The target is the magnetosome protein Mad26 from Fundidesulfovibrio magnetotacticus.

Target sequence: MEAIGEARRRACDARAEAQASSALKAAILSDLRELQAERERVVAKLASIKDGLKRIESEKTGIMPVGKRQSELLGKAHSLIKEAHNRMELSIILNK

Starting minibinder, 72 residues: SPELEKLFAQAEDAVEDLIELAKDNPDAQESLEKLGEVIEEFRNEPEMSDEEKAESLREIIDGMKEFAEEMA

In silico complex, binder last:
């Protein structure tokens, strides 16, 4: 048997190893692209959640101050009307 | 809002009428002057809507009308 048979076998083995290395690199690159795509999807979802939280916080703040301030000012006005009325009535009683 | 400005004008006019009614009563005049200041607080309140201001002014005007009727 000639040395040509052994050399042919070594060439096949070297080509198979190069193909396996290339396939592994392609698989790694494919996995990296998939991870990058997943990261982009997660980032977009977090941005959407953040925007939703901003909207909820604005609604909460707007609801709380509005009714409370109206009640406070209206209460002040009613109290002053009653105070003025009482002061007028007291004056009438004292003067007859 | 034109409707809101009309209500403010009515409230301010009513306060002036009550102060005239109380012309011989400095203590009552003082309370009514403070009421005028509260009406101005409503005008400048950034946390109240025009509808809330209008609703409150209608209640205040009604209270002042009852006062004037009781003193008549």
């Amino acid at each position: 048997m000639e040395a040509i048979g052994e050399a042919r076998r070594r060439a096949c083995d070297a080509r198979a190893e190069a193909q396996a290395s290339s396939a592994l690199k392609a698989a790694i690159l494919s996995d990296l692209r998939e991870l990058q795509a997943e990261r982009e999807r997660v980032v977009a979802k977090l941005a959407s959640i953040k925007d939703g939280l901003k909207r909820i916080e604005s609604e909460k703040t707007g609801i709380m101050p509005v009714g409370k301030r109206q009640s406070e000012l209206l209460g002040k006005a009613h109290s002053l009307i009653k105070e003025a009325h009482n002061r007028m009535e007291l004056s009438i009683i004292l003067n007859k | 809002s034109p409707e809101l400005e009309k209500l403010f004008a009515q409230a301010e006019d009513a306060v002036e009428d009550l102060i005239e009614l109380a012309k011989d009563n400095p203590d009552a005049q003082e309370s009514l002057e403070k009421l005028g200041e509260v009406i101005e607080e409503f005008r400048n309140e950034p946390e109240m809507s025009d509808e809330e201001k209008a609703e409150s002014l209608r209640e205040i005007i009604d209270g002042m009308k009852e006062f004037a009727e009781e003193m008549a």

All structures and binding outcomes here are computed predictions, and none has been checked by experiment.

The first design makes the binder mutations D27E and E47Y, and predicted binding is essentially unchanged. In helix 2, the longer E27 keeps the aspartate's packing and backbone hydrogen bond with target R87. Loop residue 47 only grazes target V66, whether it is glutamate or tyrosine, so the new ring finds little to hold. The starting sequence remains the baseline, the design on which further mutations are made.

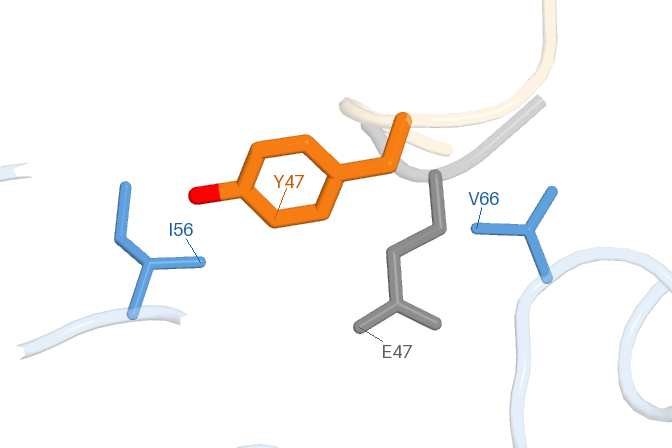
E47Y is shown with target I56 and V66, with the old side chain in gray, the new one in orange and target residues in blue. Each close-up shows one of several predicted models, with close polar atoms joined by dashes; the text counts only contacts that most of the models share.

Pairing E45D with F67L gives a predicted gain. The shorter D45 keeps the loop's salt bridge to target R69 but no longer packs against it. In helix 3, F67 lay against target A84, H85 and M88, whereas L67 meets I81 and H85. Elsewhere, binder M48 picks up target V66, while binder N25 loses target M88 and binder E41 loses its salt bridge to R69. These mixed changes single out neither mutation, and both enter the baseline.

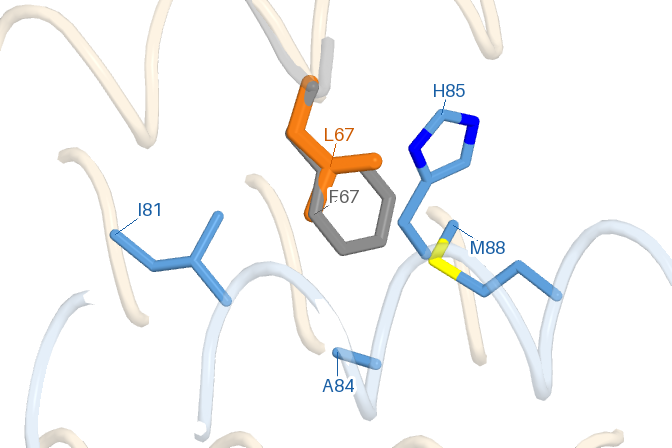
F67L is shown beside target I81, A84, H85 and M88.

With F42W and I60T, predicted binding is far weaker. In the baseline, F42 in helix 2 covers target L73 and L74, and I60 in helix 3 meets L74 and A77. The variant cannot be placed reliably on the target, so its contacts are unknown. Tryptophan may crowd this hydrophobic patch, while the smaller, polar threonine may cover it poorly. Neither mutation is kept.

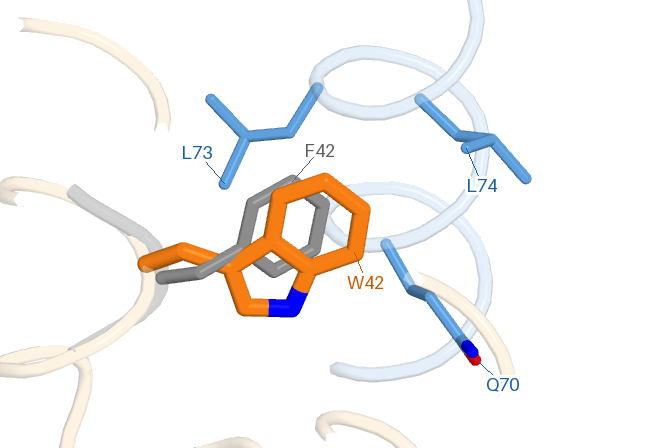
F42W is overlaid on the baseline pose near target Q70, L73 and L74.

S31I and S56F together bring a large predicted loss. Both serines made hydrogen bonds, S31 in helix 2 to target E83 and R87, and S56 in helix 3 to target Q70. No dependable complex emerges for the variant. Its hydrophobic side chains cannot make those bonds, which is a plausible cause, though either substitution could be mainly responsible.

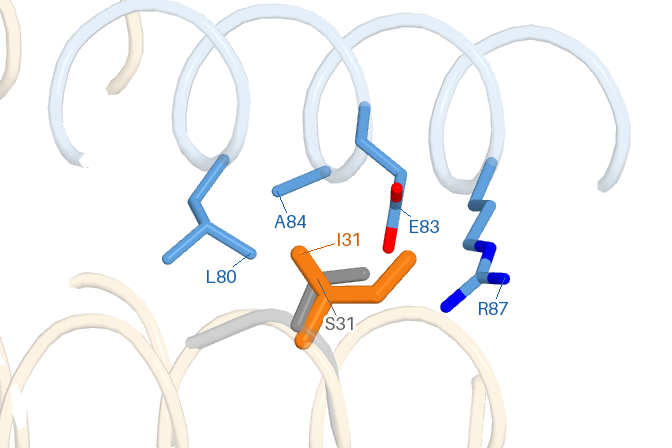
S31I is placed on the baseline pose among target L80, E83, A84 and R87.

The combination of I60L and E70H is computed to be unfavorable. L60 retains the isoleucine's contacts with target L74 and A77 and adds H78. Farther along helix 3, binder residue 70 trades its hydrogen bond to target H85 for packing on that ring and a hydrogen bond to target E89. These contacts look reasonable and do not readily explain the loss. The baseline stands.

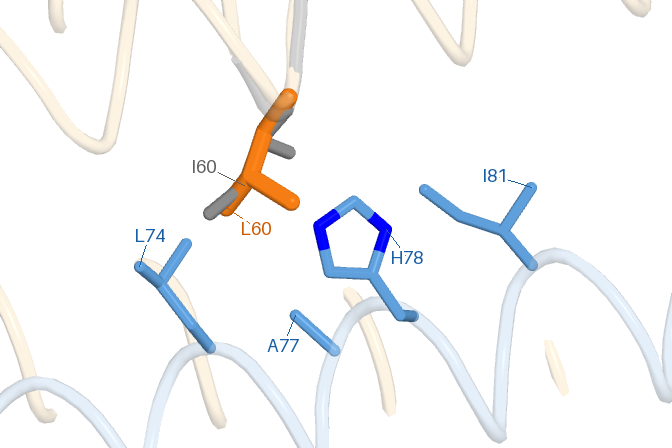
I60L appears with target L74, A77, H78 and I81.

Next come D27W and S31K, which leave predicted binding about where it was. W27 preserves the contacts with target R87 and also reaches L90. K31 replaces the serine's hydrogen bonds with a salt bridge to target E83, but brings its positive charge close to R87. Attraction and repulsion may roughly cancel, and the pair is not carried forward.

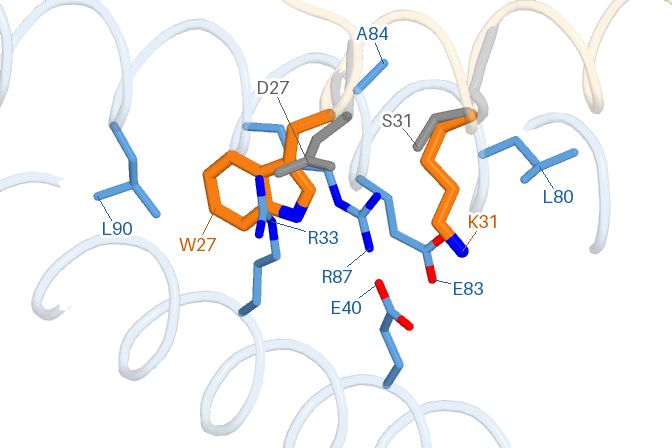
S31K and D27W are shown with target residues including L80, E83, A84, R87 and L90.

Introducing L35K and E41Q in helix 2 is expected to hurt badly. L35 sat among target A77, L80 and I81, while E41 rested against L73. The variant has no trustworthy bound structure. Burying a charged lysine in such a nonpolar patch is the likelier problem, although the two mutations are not tested separately.

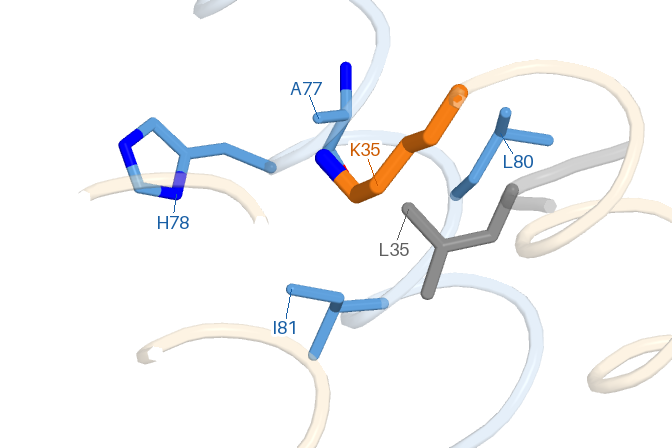
L35K is overlaid on the baseline pose beside target A77, H78, L80 and I81.

Predicted binding is reduced with L35M and E55Q. Methionine reaches the same target residues as leucine, A77, L80 and I81, and binder residue 55 in helix 3 only brushes target Q70 before and after. The contacts leave the loss unexplained. One possibility is that the flexible methionine fits less snugly than branched leucine, which stays in the baseline.

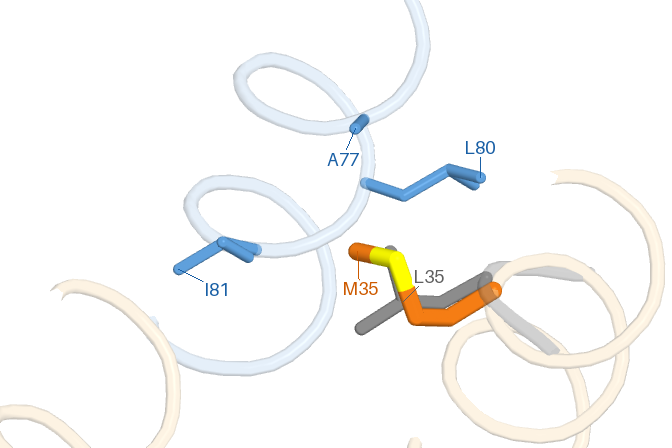
L35M is shown against target A77, L80 and I81.

A design with L67F and E70D is computed to be about neutral. Restoring phenylalanine recovers contacts with target A84 and M88 while keeping I81 and H85. D70 still hydrogen-bonds to target H85 and now packs against it, but sits near the negative charge of target E89. Repulsion could offset the added packing, or both changes could matter little. The baseline keeps L67 and E70.

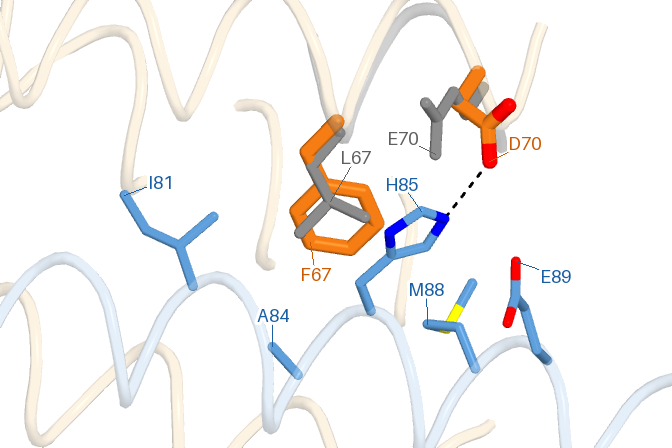
L67F and E70D appear with target I81, A84, H85, M88 and E89.

For A28P with E47A, the result is a large predicted loss. A28, early in helix 2, touched target M88, and proline adds A84 and R87. However, binder N25 and S31 lose their hydrogen bonds to R87, and binder A22 comes away from M88, suggesting that the rigid ring disturbs the local fit. E47A also removes a salt bridge that the baseline's loop makes with target R69, so the blame may be shared.

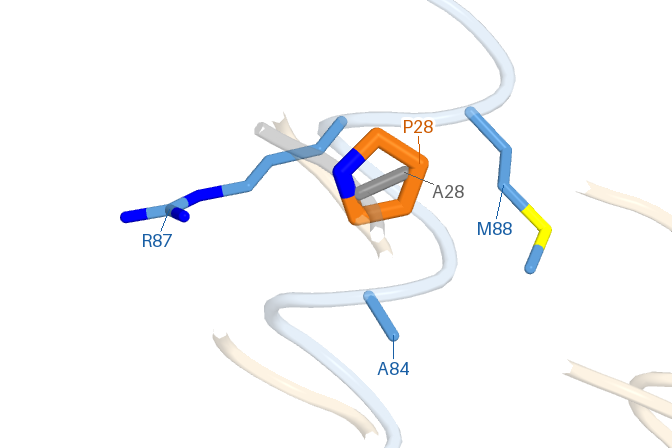
A28P is shown next to target A84, R87 and M88.

N25E and L67Y make predicted binding much weaker. In the loop before helix 2, N25 hydrogen-bonded to the backbone of target R87, whereas E25 simply rests against M88 and S91. Y67 keeps target I81 and H85 and adds A84, while binder S31 loses its bond to target E83. Glutamate's inability to donate a side-chain hydrogen bond may matter here, as may the need to accommodate the tyrosine hydroxyl.

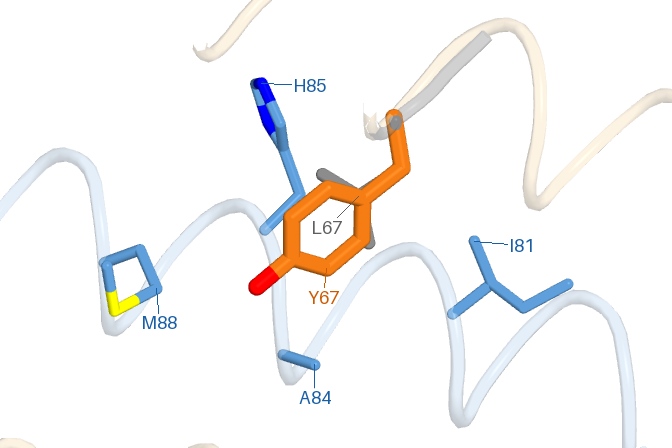
L67Y is drawn with target I81, A84, H85 and M88.

The mutations V38F and I60F are computed to be strongly unfavorable. V38 in helix 2 fitted against target L73, K76 and A77, and I60 approached L74 and A77 from helix 3. The prediction gives no convincing arrangement for the variant. Since both replacements are hydrophobic, size and shape are the natural suspects: there may be no room for these rings around target A77.

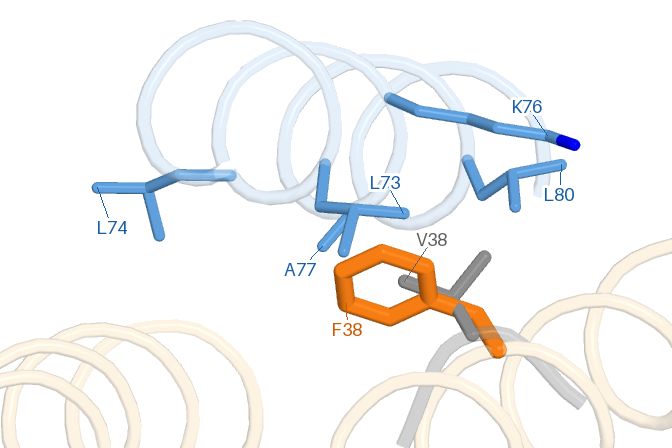
V38F is placed on the baseline pose with target L73, L74, K76, A77 and L80.

When A28Q is combined with L35Y, predicted binding is sharply reduced. The small A28 lay against target M88, and L35 filled the space by target A77, L80 and I81. How the variant would sit is too uncertain to read new contacts. Both mutations add bulk and polar groups to the binding face of helix 2, which could keep it from settling against the target.

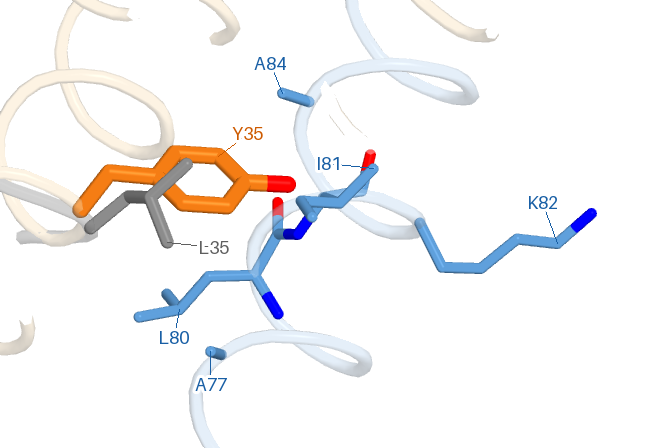
L35Y is overlaid on the baseline pose near target A77, L80, I81, K82 and A84.

F42L plus E47D is expected to hurt. Where phenylalanine covered target L73 and L74, leucine hardly reaches L73. In the loop, shortening E47 to aspartate gives up the salt bridge to target R69 and leaves no lasting contact. Each mutation preserves the side chain's general chemistry, so lost reach is a reasonable explanation. Both are discarded.

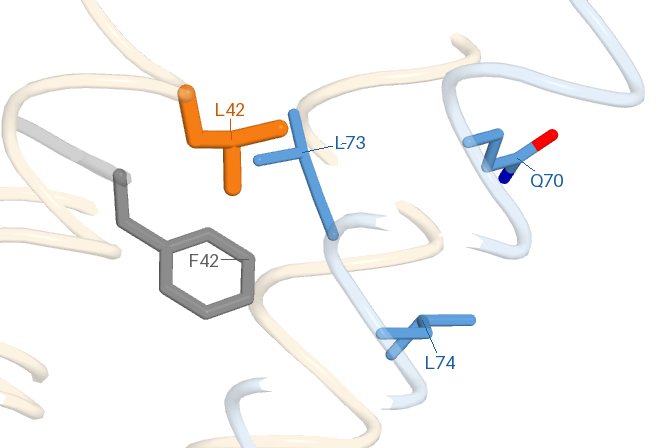
F42L is shown with target Q70, L73 and L74.

A design carrying E30P and P46V shows a predicted loss. E30 only skimmed target R87, and neither P30 nor either version of loop residue 46 holds a stable contact. Yet binder S31 loses its hydrogen bond to R87, and binder F42 and M48 lose target L74 and V66, respectively. Putting a proline into helix 2 or taking one from the loop may shift the backbone that supports these residues.

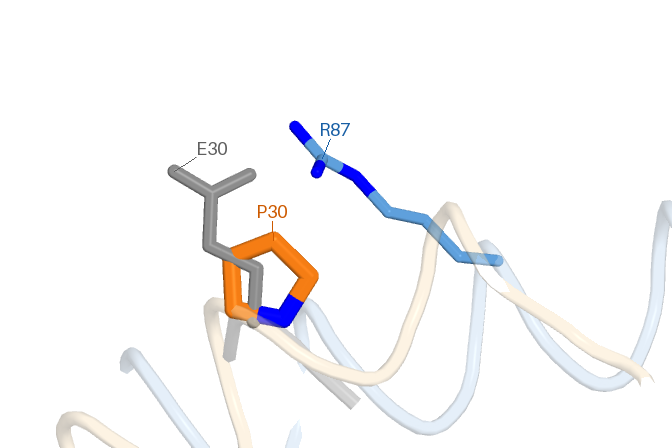
E30P is shown near target R87.

With M48F and E70I, predicted binding is weaker. The loop methionine touched target V66 and Q70, and phenylalanine extends this to R69 and L73, but binder F42 loses target L74. I70 lies against target H85 without the hydrogen bond that glutamate made. The wider reach of F48 may not make up for these losses, and the baseline is retained.

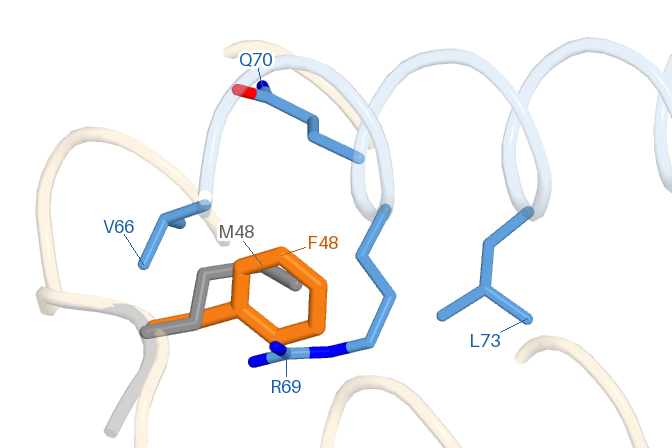
M48F appears among target V66, R69, Q70 and L73.

Together, E30K and M64R are computed to be highly unfavorable. E30 had only a glancing contact with target R87, while binder M64 in helix 3 packed against target I81. No reliable binding geometry is found for the variant. Arginine would put a charge against a hydrophobic surface, and lysine could repel R87, so either might contribute.

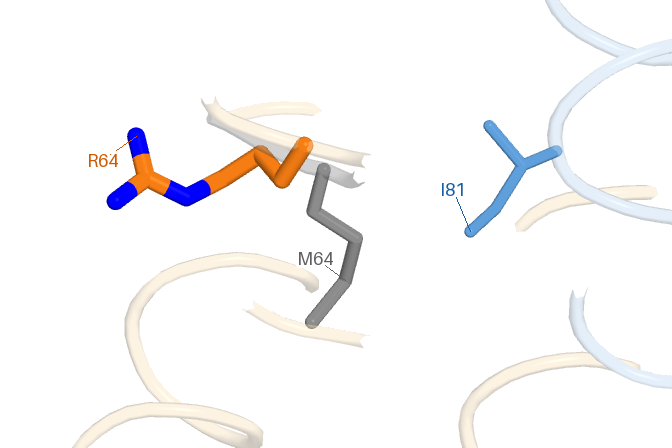
Binder M64R is overlaid on the baseline pose beside target I81.

Combining N25H with D27E reduces predicted binding. H25 gives up the asparagine's hydrogen bond to the backbone of target R87, instead touching M88 and S91 and bonding to S91. E27 makes the same contacts as D27. Because D27E was also part of a neutral design earlier, suspicion falls on the histidine and the missing backbone bond. Neither change is adopted.

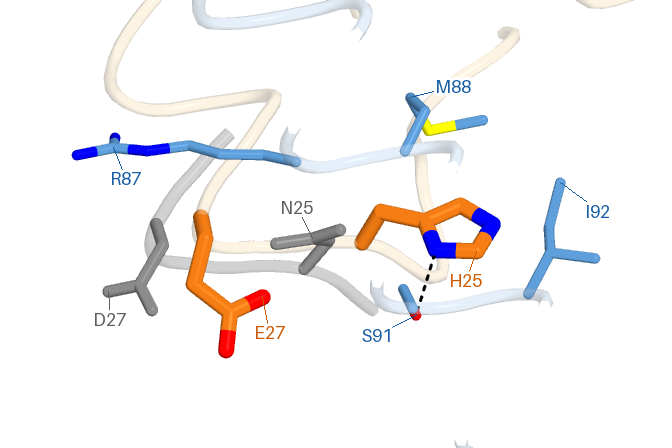
N25H and D27E are shown with target R87, M88, S91 and I92.

With N25S and E52Q, predicted binding is improved. The smaller S25 preserves the hydrogen bond to the backbone of target R87. Around it, binder L21 gains packing on target M88, binder A28 reaches R87, and binder D24 forms a backbone hydrogen bond to target S91. In helix 3, Q52 keeps the glutamate's contacts with target Q70 and adds a hydrogen bond, plausibly because its amide can both donate and accept. Either site could drive the gain, and both mutations join the baseline.

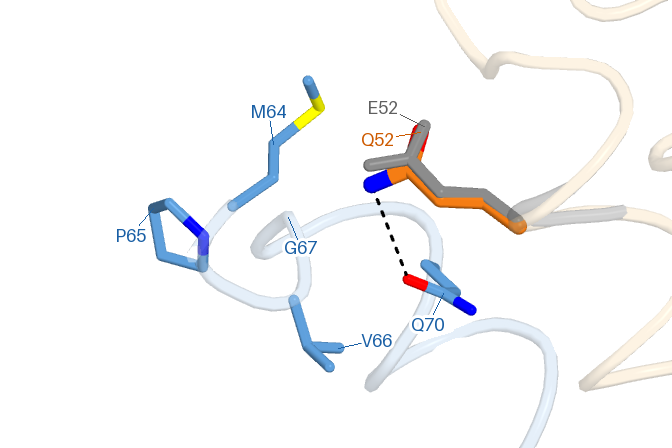
E52Q is shown with target M64, P65, V66, G67 and Q70.

The best design overall carries N25S, E45D, E52Q and F67L. Its predicted binding is much stronger than that of the starting design, and its interface is modelled with confidence.

Final sequence: SPELEKLFAQAEDAVEDLIELAKDSPDAQESLEKLGEVIEEFRNDPEMSDEQKAESLREIIDGMKELAEEMA

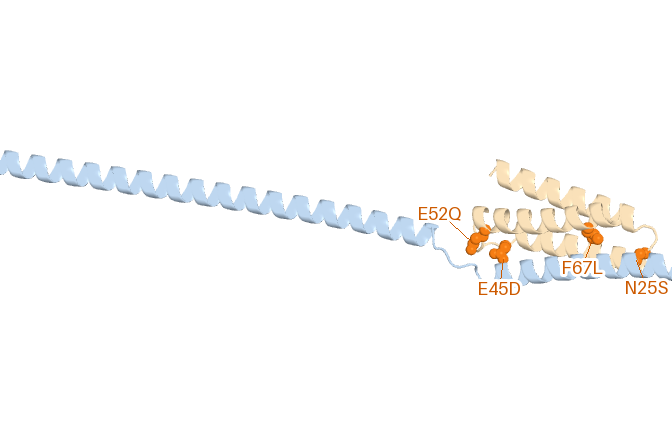
The final complex has the target in pale blue and the binder in pale orange, with side chains that differ from the start as orange spheres.

The predictions favor a binder that lays two helices along the hydrophobic stripe formed by target L73, L74, A77, L80, I81, A84 and M88. Binder L35, V38, F42, I60 and M64 carry the center, with A28 near one end. Fit appears to matter as much as hydrophobicity: leucine at 35, compact branched residues at 38 and 60, phenylalanine at 42, a nonpolar chain at 64 and a small residue at 28. Position 67 seems to accept leucine or phenylalanine.

Around that core, the favored side chains are polar. A small hydrogen-bond donor at binder position 25 reaches the backbone of target R87, and binder S31 links target E83 and R87. Binder Q52 and S56 engage target Q70, while an acidic residue at binder position 45 pairs with target R69.

The predictions argue against charges or extra bulk in the core, prolines early in helix 2, and hydrophobic replacements for hydrogen-bonding side chains. Since the mutations came in pairs, these preferences for individual positions are inferences. Added contacts alone often bring no predicted gain, and the favored designs make modest changes that preserve the central packing and the hydrogen bonds to target R87.